Target, a DUF302 domain-containing protein from Hymenobacter coccineus: MGLLHTTAADLPHFVLAHAKVMAMVVRAESAAGARLRPVFEQFATNRAYAGITFVWLPAADAAPAGPLLTAPFFCTFAQGQLVYSDTLTTEQQVRGVLHALHAHG

Starting nanobody, numbered sequentially along the chain: QVQLQESGGGLVQAGGSLRLSCAASGSIASFLLVGWYRQAPGKLRELVAAITSDGSTTYADSVKGRFTISRDNAKNTVYLQMNSLKAEDTAVYYCNAYVLAADGIKEYWGQGTQVTVSS

Here is the predicted structure of the unmutated complex.
């Protein structure tokens, strides 16, 4: 229930098993990641988004140095296909991506 | 930049077999998921089979028991062995890969290979 913790190796199983998947991928500890994780957990428990599977996972590879490269990136999948992938640092950005996935045909 | 090239398609009689190959221009060890999709004329593209970096596989119900996906990391190639082919398997088959990069998940598609199953 809510936010599922997984791995990079297991992410594809969620992508293939569920109609809509939104993943928070954490590369390194960051202020944005610490702030956004409880927001993402709140979205994952909100019944309005019950059709979306929310997952959290650490990244498989280390990123090069840089503040934007340490922030989490988010990706969304619909019917097994990638819809969105980018680094996000604000709740409003994450909500925008979530709403786009929710509205996805 | 990763490039994917499919090969092995062609004309085959029903009940026959084909083996598709998806050759990557870089190491497939970093690929999260490699999948075969197919698209018949006038239909939506559908997943056929997928294989993860740890070797786990998933198949569409319509191909279970007939198709086998496998990978050869040394050759940077993913294969789709197609047995007991049916007319309904006629489609363009595409290789797709997701790579986890530092700045996001990257998606790559091949150009496709035609499979035609005659009755």
């Amino acid at each position: 229930m809510g936010l599922l913790h997984t791995t990079a190796a297991d992410l594809p199983h969620f992508v293939l098993a569920h109609a809509k998947v939104m993943a928070m991928v954490v590369r390194a500890e960051s202020a944005a990641g610490a702030r956004l994780r409880p927001v993402f957990e709140q979205f994952a428990t909100n019944r309005a988004y019950a059709g979306i599977t929310f997952v959290w996972l650490p990244a498989a590879d280390a990123a090069p140095a840089g503040p934007l490269l340490t922030a989490p990136f988010f990706c969304t999948f619909a019917q097994g296909q990638l819809v969105y992938s980018d680094t996000l640092t604000t709740e409003q950005q994450v909500r925008g991506v979530l709403h786009a996935l929710h509205a996805h045909g | 930049q990763v490039q994917l090239q499919e090969s092995g398609g062609g004309l085959v009689q029903a009940g026959g077999s084909l083996r598709l190959s998806c050759a990557a221009s870089g190491s497939i060890a970093s690929f999260l998921l490699v999948g075969w999709y197919r698209q018949a004329p006038g239909k939506l593209r559908e997943l056929v089979a997928a294989i993860t970096s740890d070797g786990s596989t998933t198949y569409a119900d319509s191909v279970k028991g007939r198709f086998t996906i496998s990978r050869d990391n040394a050759k940077n190639t993913v294969y789709l062995q197609m047995n007991s082919l049916k007319a309904e398997d006629t489609a363009v088959y595409y290789c797709n890969a997701y790579v986890l990069a530092a700045d996001g998940i990257k998606e790559y598609w091949g150009q496709g290979t035609q499979v035609t199953v005659s009755s």

All structures and binding changes were predicted computationally, and none was confirmed by measurement.

## Design 1: Thr52Val

For the binder carrying Thr52Val, predicted association with the target was favored over the starting sequence, which had no reliable binding pose. Val52, in CDR2, packed against Pro12 and His13 of a target helix. Replacing a hydroxyl with a methyl group probably suited these ring surfaces. This became the working design.

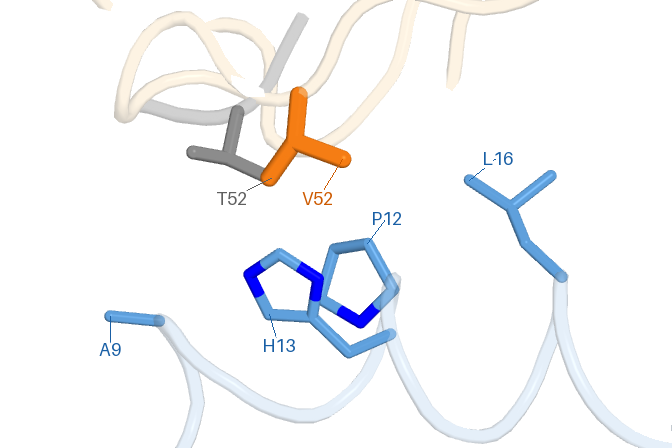
Thr52Val beside target Ala9, Pro12, His13 and Leu16, with the old side chain gray, the new one orange and target residues blue. Throughout, dashed lines are the polar contacts of just the one model drawn; only those that persist from model to model count as bonds in the text.

## Design 2: Leu33Val

Variant Leu33Val showed a loss in predicted affinity. Leu33, in CDR1, had rested against target Pro12 and Leu16, whereas the variant could not be placed reliably. Valine may have been too short to reach this nonpolar patch, and leucine was retained.

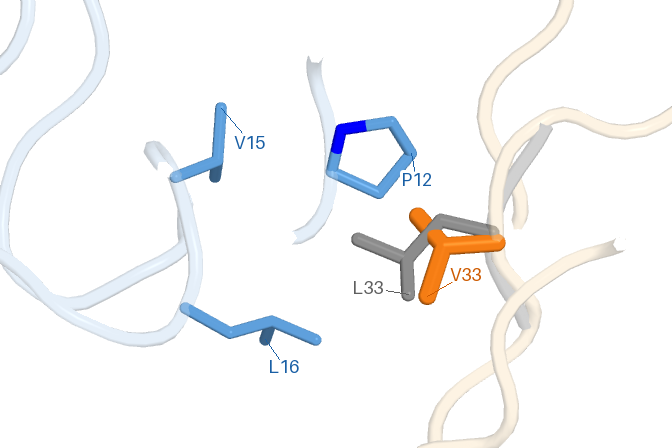
Leu33Val beside target Pro12, Val15 and Leu16.

## Design 3: Asp54Tyr + Gly104Tyr

With Asp54Tyr + Gly104Tyr, the binder was expected to grip the target far more loosely than the working design. Asp54, in CDR2, had hydrogen-bonded to target His13 despite the nearby like charge of target Asp10. Gly104, in CDR3, had grazed target Phe73 and Ser85. No dependable pose emerged, and the pair was dropped without showing which substitution was responsible.

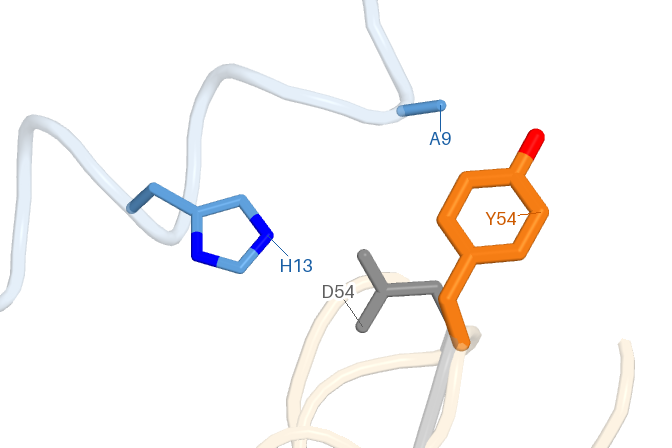
Asp54Tyr beside target Ala9 and His13.

## Design 4: Leu32Arg + Ser56Leu

Leu32Arg + Ser56Leu was predicted to make little difference to binding. In CDR1, Arg32 brushed target Ala8 and Pro12 as leucine had, adding only faint contact with Ala9 and Ala60. In CDR2, Leu56 packed against target His13, which serine had only skimmed. The added contact brought no evident benefit, and neither substitution was kept.

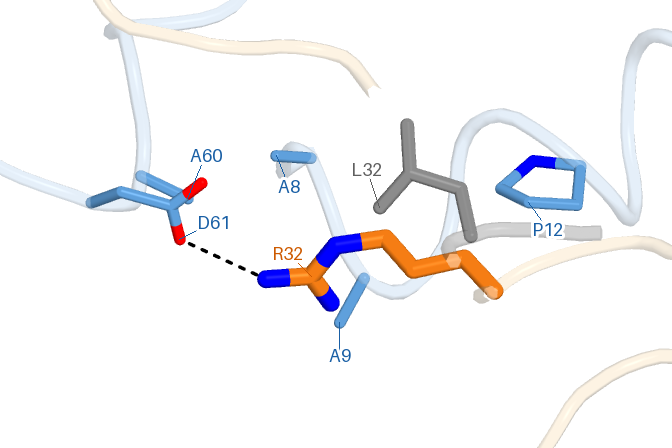
Leu32Arg beside target Ala8, Ala9, Pro12 and Ala60.

## Design 5: Ala102Val

The binder bearing Ala102Val was modelled to engage the target about as tightly as the working design. This CDR3 position kept its backbone hydrogen bond to target Arg27, an interaction that needs no particular side chain. Alanine was retained.

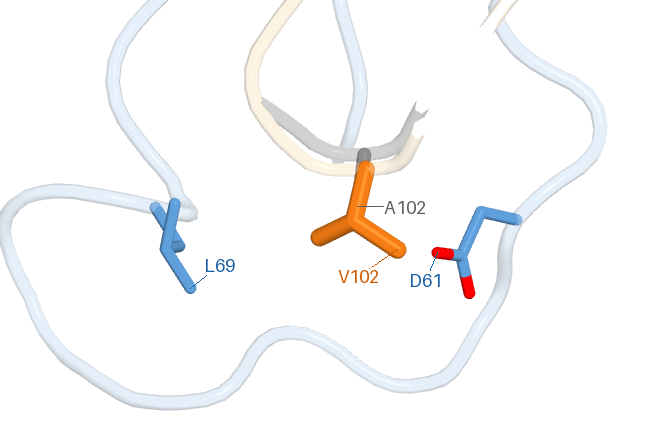
Ala102Val beside target Asp61 and Leu69.

## Design 6: Gly104Tyr

For the binder carrying Gly104Tyr alone, predicted association was on par with the working design. Tyr104 only grazed target Phe73. Binder Leu32 and Trp109 gained packing against target Pro12 and Gln81, respectively, while Ala102 lost its bond to target Arg27. The substitution was not kept, but its neutrality implicated Asp54Tyr in design 3, possibly through loss of the bond to target His13.

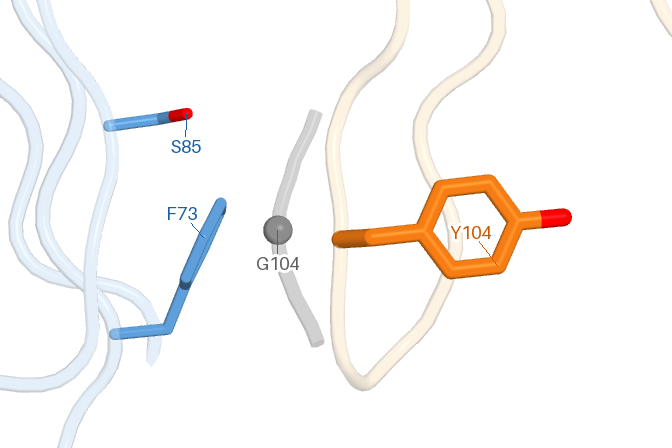
Gly104Tyr beside target Phe73 and Ser85.

## Design 7: Leu33Ile + Leu100Gln

Variant Leu33Ile + Leu100Gln lost predicted affinity. Binder Leu33 had contacted target Pro12 and Leu16, and Leu100, in CDR3, target Ala8 and Phe73. The variant had no reliable pose and was discarded. Altered branching at position 33, a polar amide against nonpolar surface at 100, or both could have been responsible.

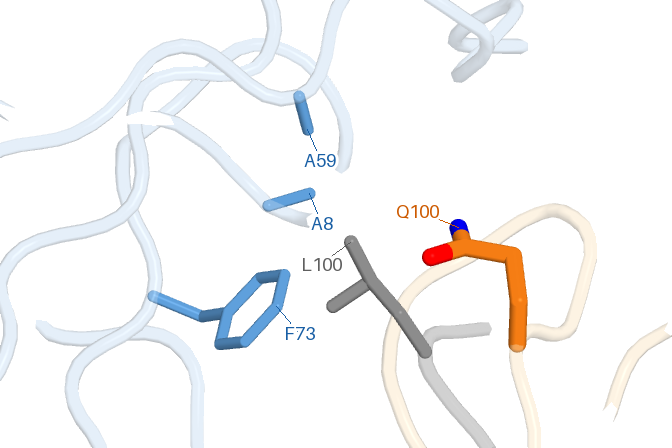
Leu100Gln, laid onto the earlier design's pose, beside target Ala8, Ala59 and Phe73.

## Design 8: Tyr98Ile

With Tyr98Ile, the binder was expected to grip about as tightly as the working design. Tyr98, in CDR3, had packed against target Leu82 and hydrogen-bonded to its backbone, whereas isoleucine scarcely reached it. Binder Glu107 now bonded to that backbone and Trp109 packed against target Gln81, which may have compensated. Tyrosine was retained.

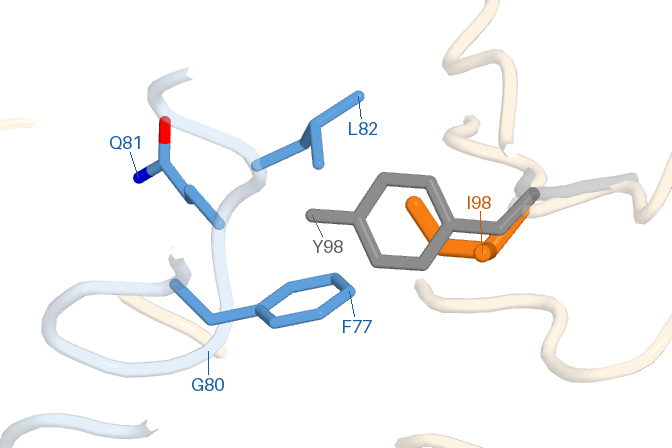
Tyr98Ile beside target Phe77, Gly80, Gln81 and Leu82.

## Design 9: Leu32Asn

Leu32Asn was predicted to improve binding greatly. Where leucine had only brushed target Ala8 and Pro12, Asn32 hydrogen-bonded to the Ala8 backbone. The short amide probably anchored CDR1 in a way that leucine and arginine had not. The gain came although binder Tyr98 lost its bond and packing with target Leu82, and Ala102 its bond to target Arg27. This became the working design.

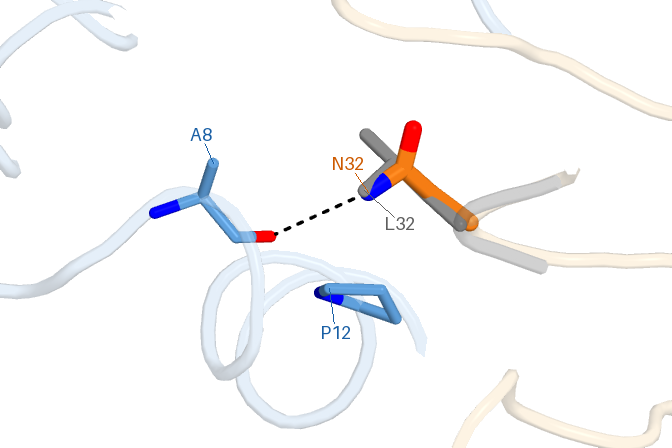
Leu32Asn beside target Ala8 and Pro12.

## Design 10: Ile105Glu

The binder bearing Ile105Glu was modelled to engage the target far less tightly than the working design. Ile105, in CDR3, had lain against Cys75, Phe77 and Leu82 on the target's strands. Burying a carboxylate on this hydrophobic surface was probably costly. The variant could not be positioned reliably and was dropped.

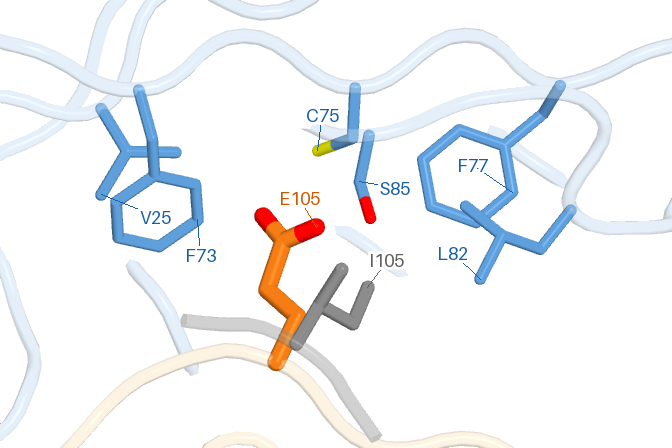
Ile105Glu, laid onto the earlier design's pose, beside target Cys75, Phe77 and Leu82.

## Design 11: Asp103Val + Ile105Met

For the binder carrying Asp103Val + Ile105Met, predicted association was disfavored relative to the working design. In CDR3, Asp103 had made no stable contact, and valine only grazed target Arg27. Met105 kept target Cys75 and Leu82 but lost Phe77. Flexible methionine may have fitted less well, although the substitutions were not separated. Neither was kept.

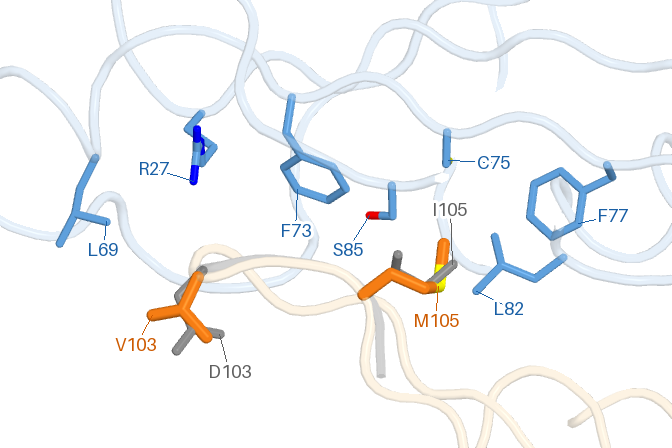
Asp103Val + Ile105Met beside target Arg27, Cys75, Phe77 and Leu82.

## Design 12: Gly104Leu

Variant Gly104Leu showed a large loss in predicted affinity and was discarded. Like glycine, Leu104 hardly contacted target Phe73, but binder Leu100 lost its packing against that ring, suggesting a disturbed CDR3. Bulk alone did not explain the result, since tyrosine had been tolerated here before Leu32Asn was adopted.

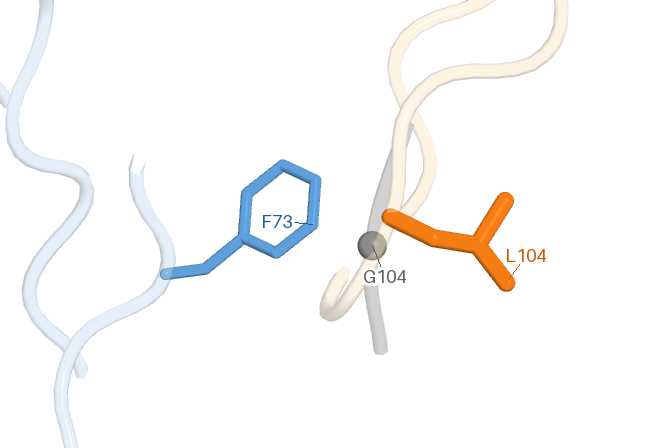
Gly104Leu beside target Phe73.

## Design 13: Leu33Gly

With Leu33Gly, the binder was expected to grip far more loosely than the working design. Glycine gave up leucine's packing against target Pro12 and Leu16. Binder Asn32 and Tyr98 now contacted that proline and Thr58 that leucine, while Leu100 lost target Phe73 and Ile105 lost target Cys75. The interface apparently shifted around the gap without making up for it, and Leu33 was retained.

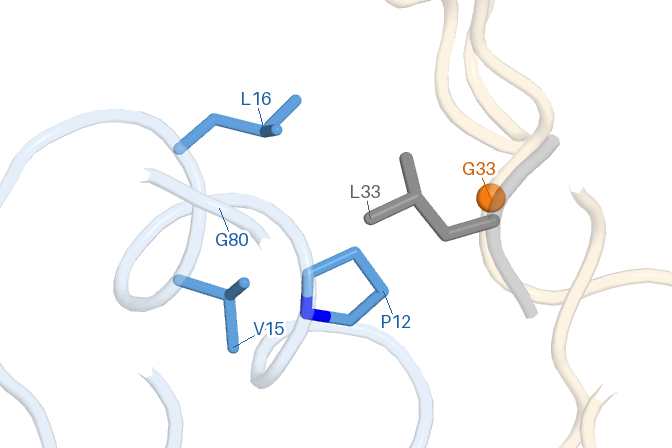
Leu33Gly beside target Pro12, Val15, Leu16 and Gly80.

## Design 14: Leu33Glu + Ala102Gly

Leu33Glu + Ala102Gly was predicted to impair binding severely, and no dependable pose remained. Glu33 put a charge where leucine had covered target Pro12 and Leu16. Gly102 removed a methyl group from a residue lightly touching target Arg27, Phe73 and the loop around Asp61. Earlier results at position 33 made glutamate the likelier cause, but added CDR3 flexibility could have contributed. Both were dropped.

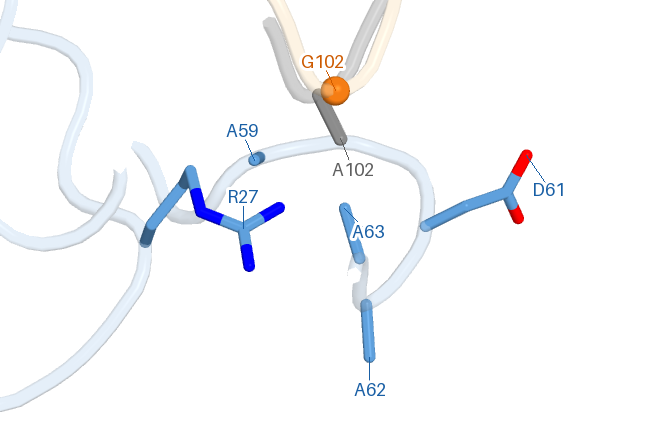
Ala102Gly, laid onto the earlier design's pose, beside target Arg27, Ala59, Asp61 and Ala62.

## Design 15: Leu100Ile + Gly104Ser

The binder bearing Leu100Ile + Gly104Ser was modelled to engage the target less tightly than the working design. Ile100 kept target Ala8 but exchanged Val25 and Phe73 for Leu11, while Ser104, like glycine, only skimmed target Phe73. Lost strand packing may have outweighed a new hydrogen bond from binder Arg45 to target Gln81. Neither substitution was tested alone or kept.

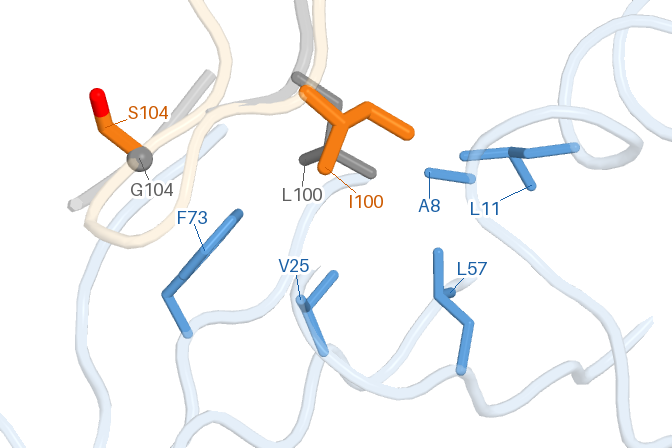
Leu100Ile + Gly104Ser beside target Ala8, Leu11, Val25 and Phe73.

## Design 16: Ala101Ser + Glu107Asn

For the binder carrying Ala101Ser + Glu107Asn, predicted association was favored over the working design. In CDR3, Ser101 kept a light contact with target Phe73 and added one with Asp61, while Asn107 packed against target Leu82 as glutamate had. Binder Ala102 regained its backbone bond to target Arg27, and Leu100 lost target Ala8. Either a resettled loop or removal of a charge beside a nonpolar residue may have helped. The pair entered the working design.

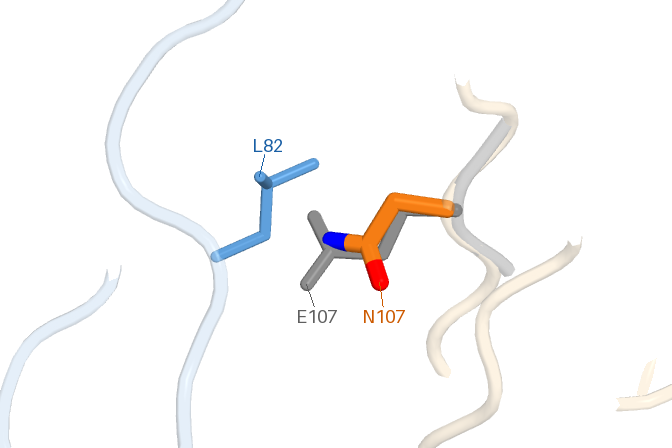
Glu107Asn beside target Leu82.

## Design 17: Thr58His

Variant Thr58His showed essentially no change in predicted affinity. His58, in CDR2, packed against target Leu16, which threonine had only brushed, and binder Arg45 gained a hydrogen bond to target Gln81. These contacts did not explain the neutral result, and threonine was retained.

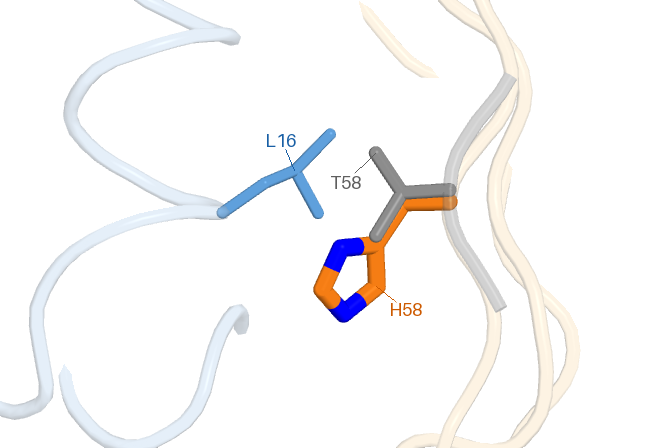
Thr58His beside target Leu16.

## Final design

The best design combined Leu32Asn + Thr52Val + Ala101Ser + Glu107Asn and was predicted to bind far better than the starting nanobody, with a confidently modelled interface.

Final sequence: QVQLQESGGGLVQAGGSLRLSCAASGSIASFNLVGWYRQAPGKLRELVAAIVSDGSTTYADSVKGRFTISRDNAKNTVYLQMNSLKAEDTAVYYCNAYVLSADGIKNYWGQGTQVTVSS

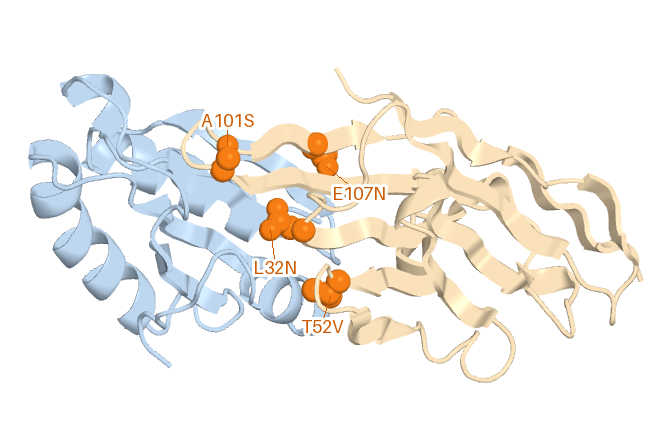
The final complex, with the target pale blue, the binder pale orange and the substituted side chains as orange spheres.

## What the predictions favored

At and beside the target helix, the predictions favored nonpolar packing flanked by hydrogen bonds. Binder Leu33, Ala50 and Val52 together covered target Pro12, His13 and Leu16. The short polar side chains of binder Asn32 and Asp54 bonded to the target's Ala8 backbone and His13, respectively.

On the strands, they favored branched hydrophobic side chains, with Leu100 against target Val25 and Phe73, and Ile105 against target Cys75, Phe77 and Leu82. Binder Tyr37, Tyr98, Asn107 and Trp109 extended coverage over target Phe77 and Gly80 to Leu82, and the Ala102 backbone bonded to target Arg27 and Asp61. Neutral polar residues at binder positions 101 and 107 were favored as a pair.

The predictions argued against shortening binder Leu33, placing a charge at 105 or leucine at 104 and, less directly, replacing Asp54 or Leu100. Designs with larger side chains at binder positions 56, 58 or 102 offered no predicted gain.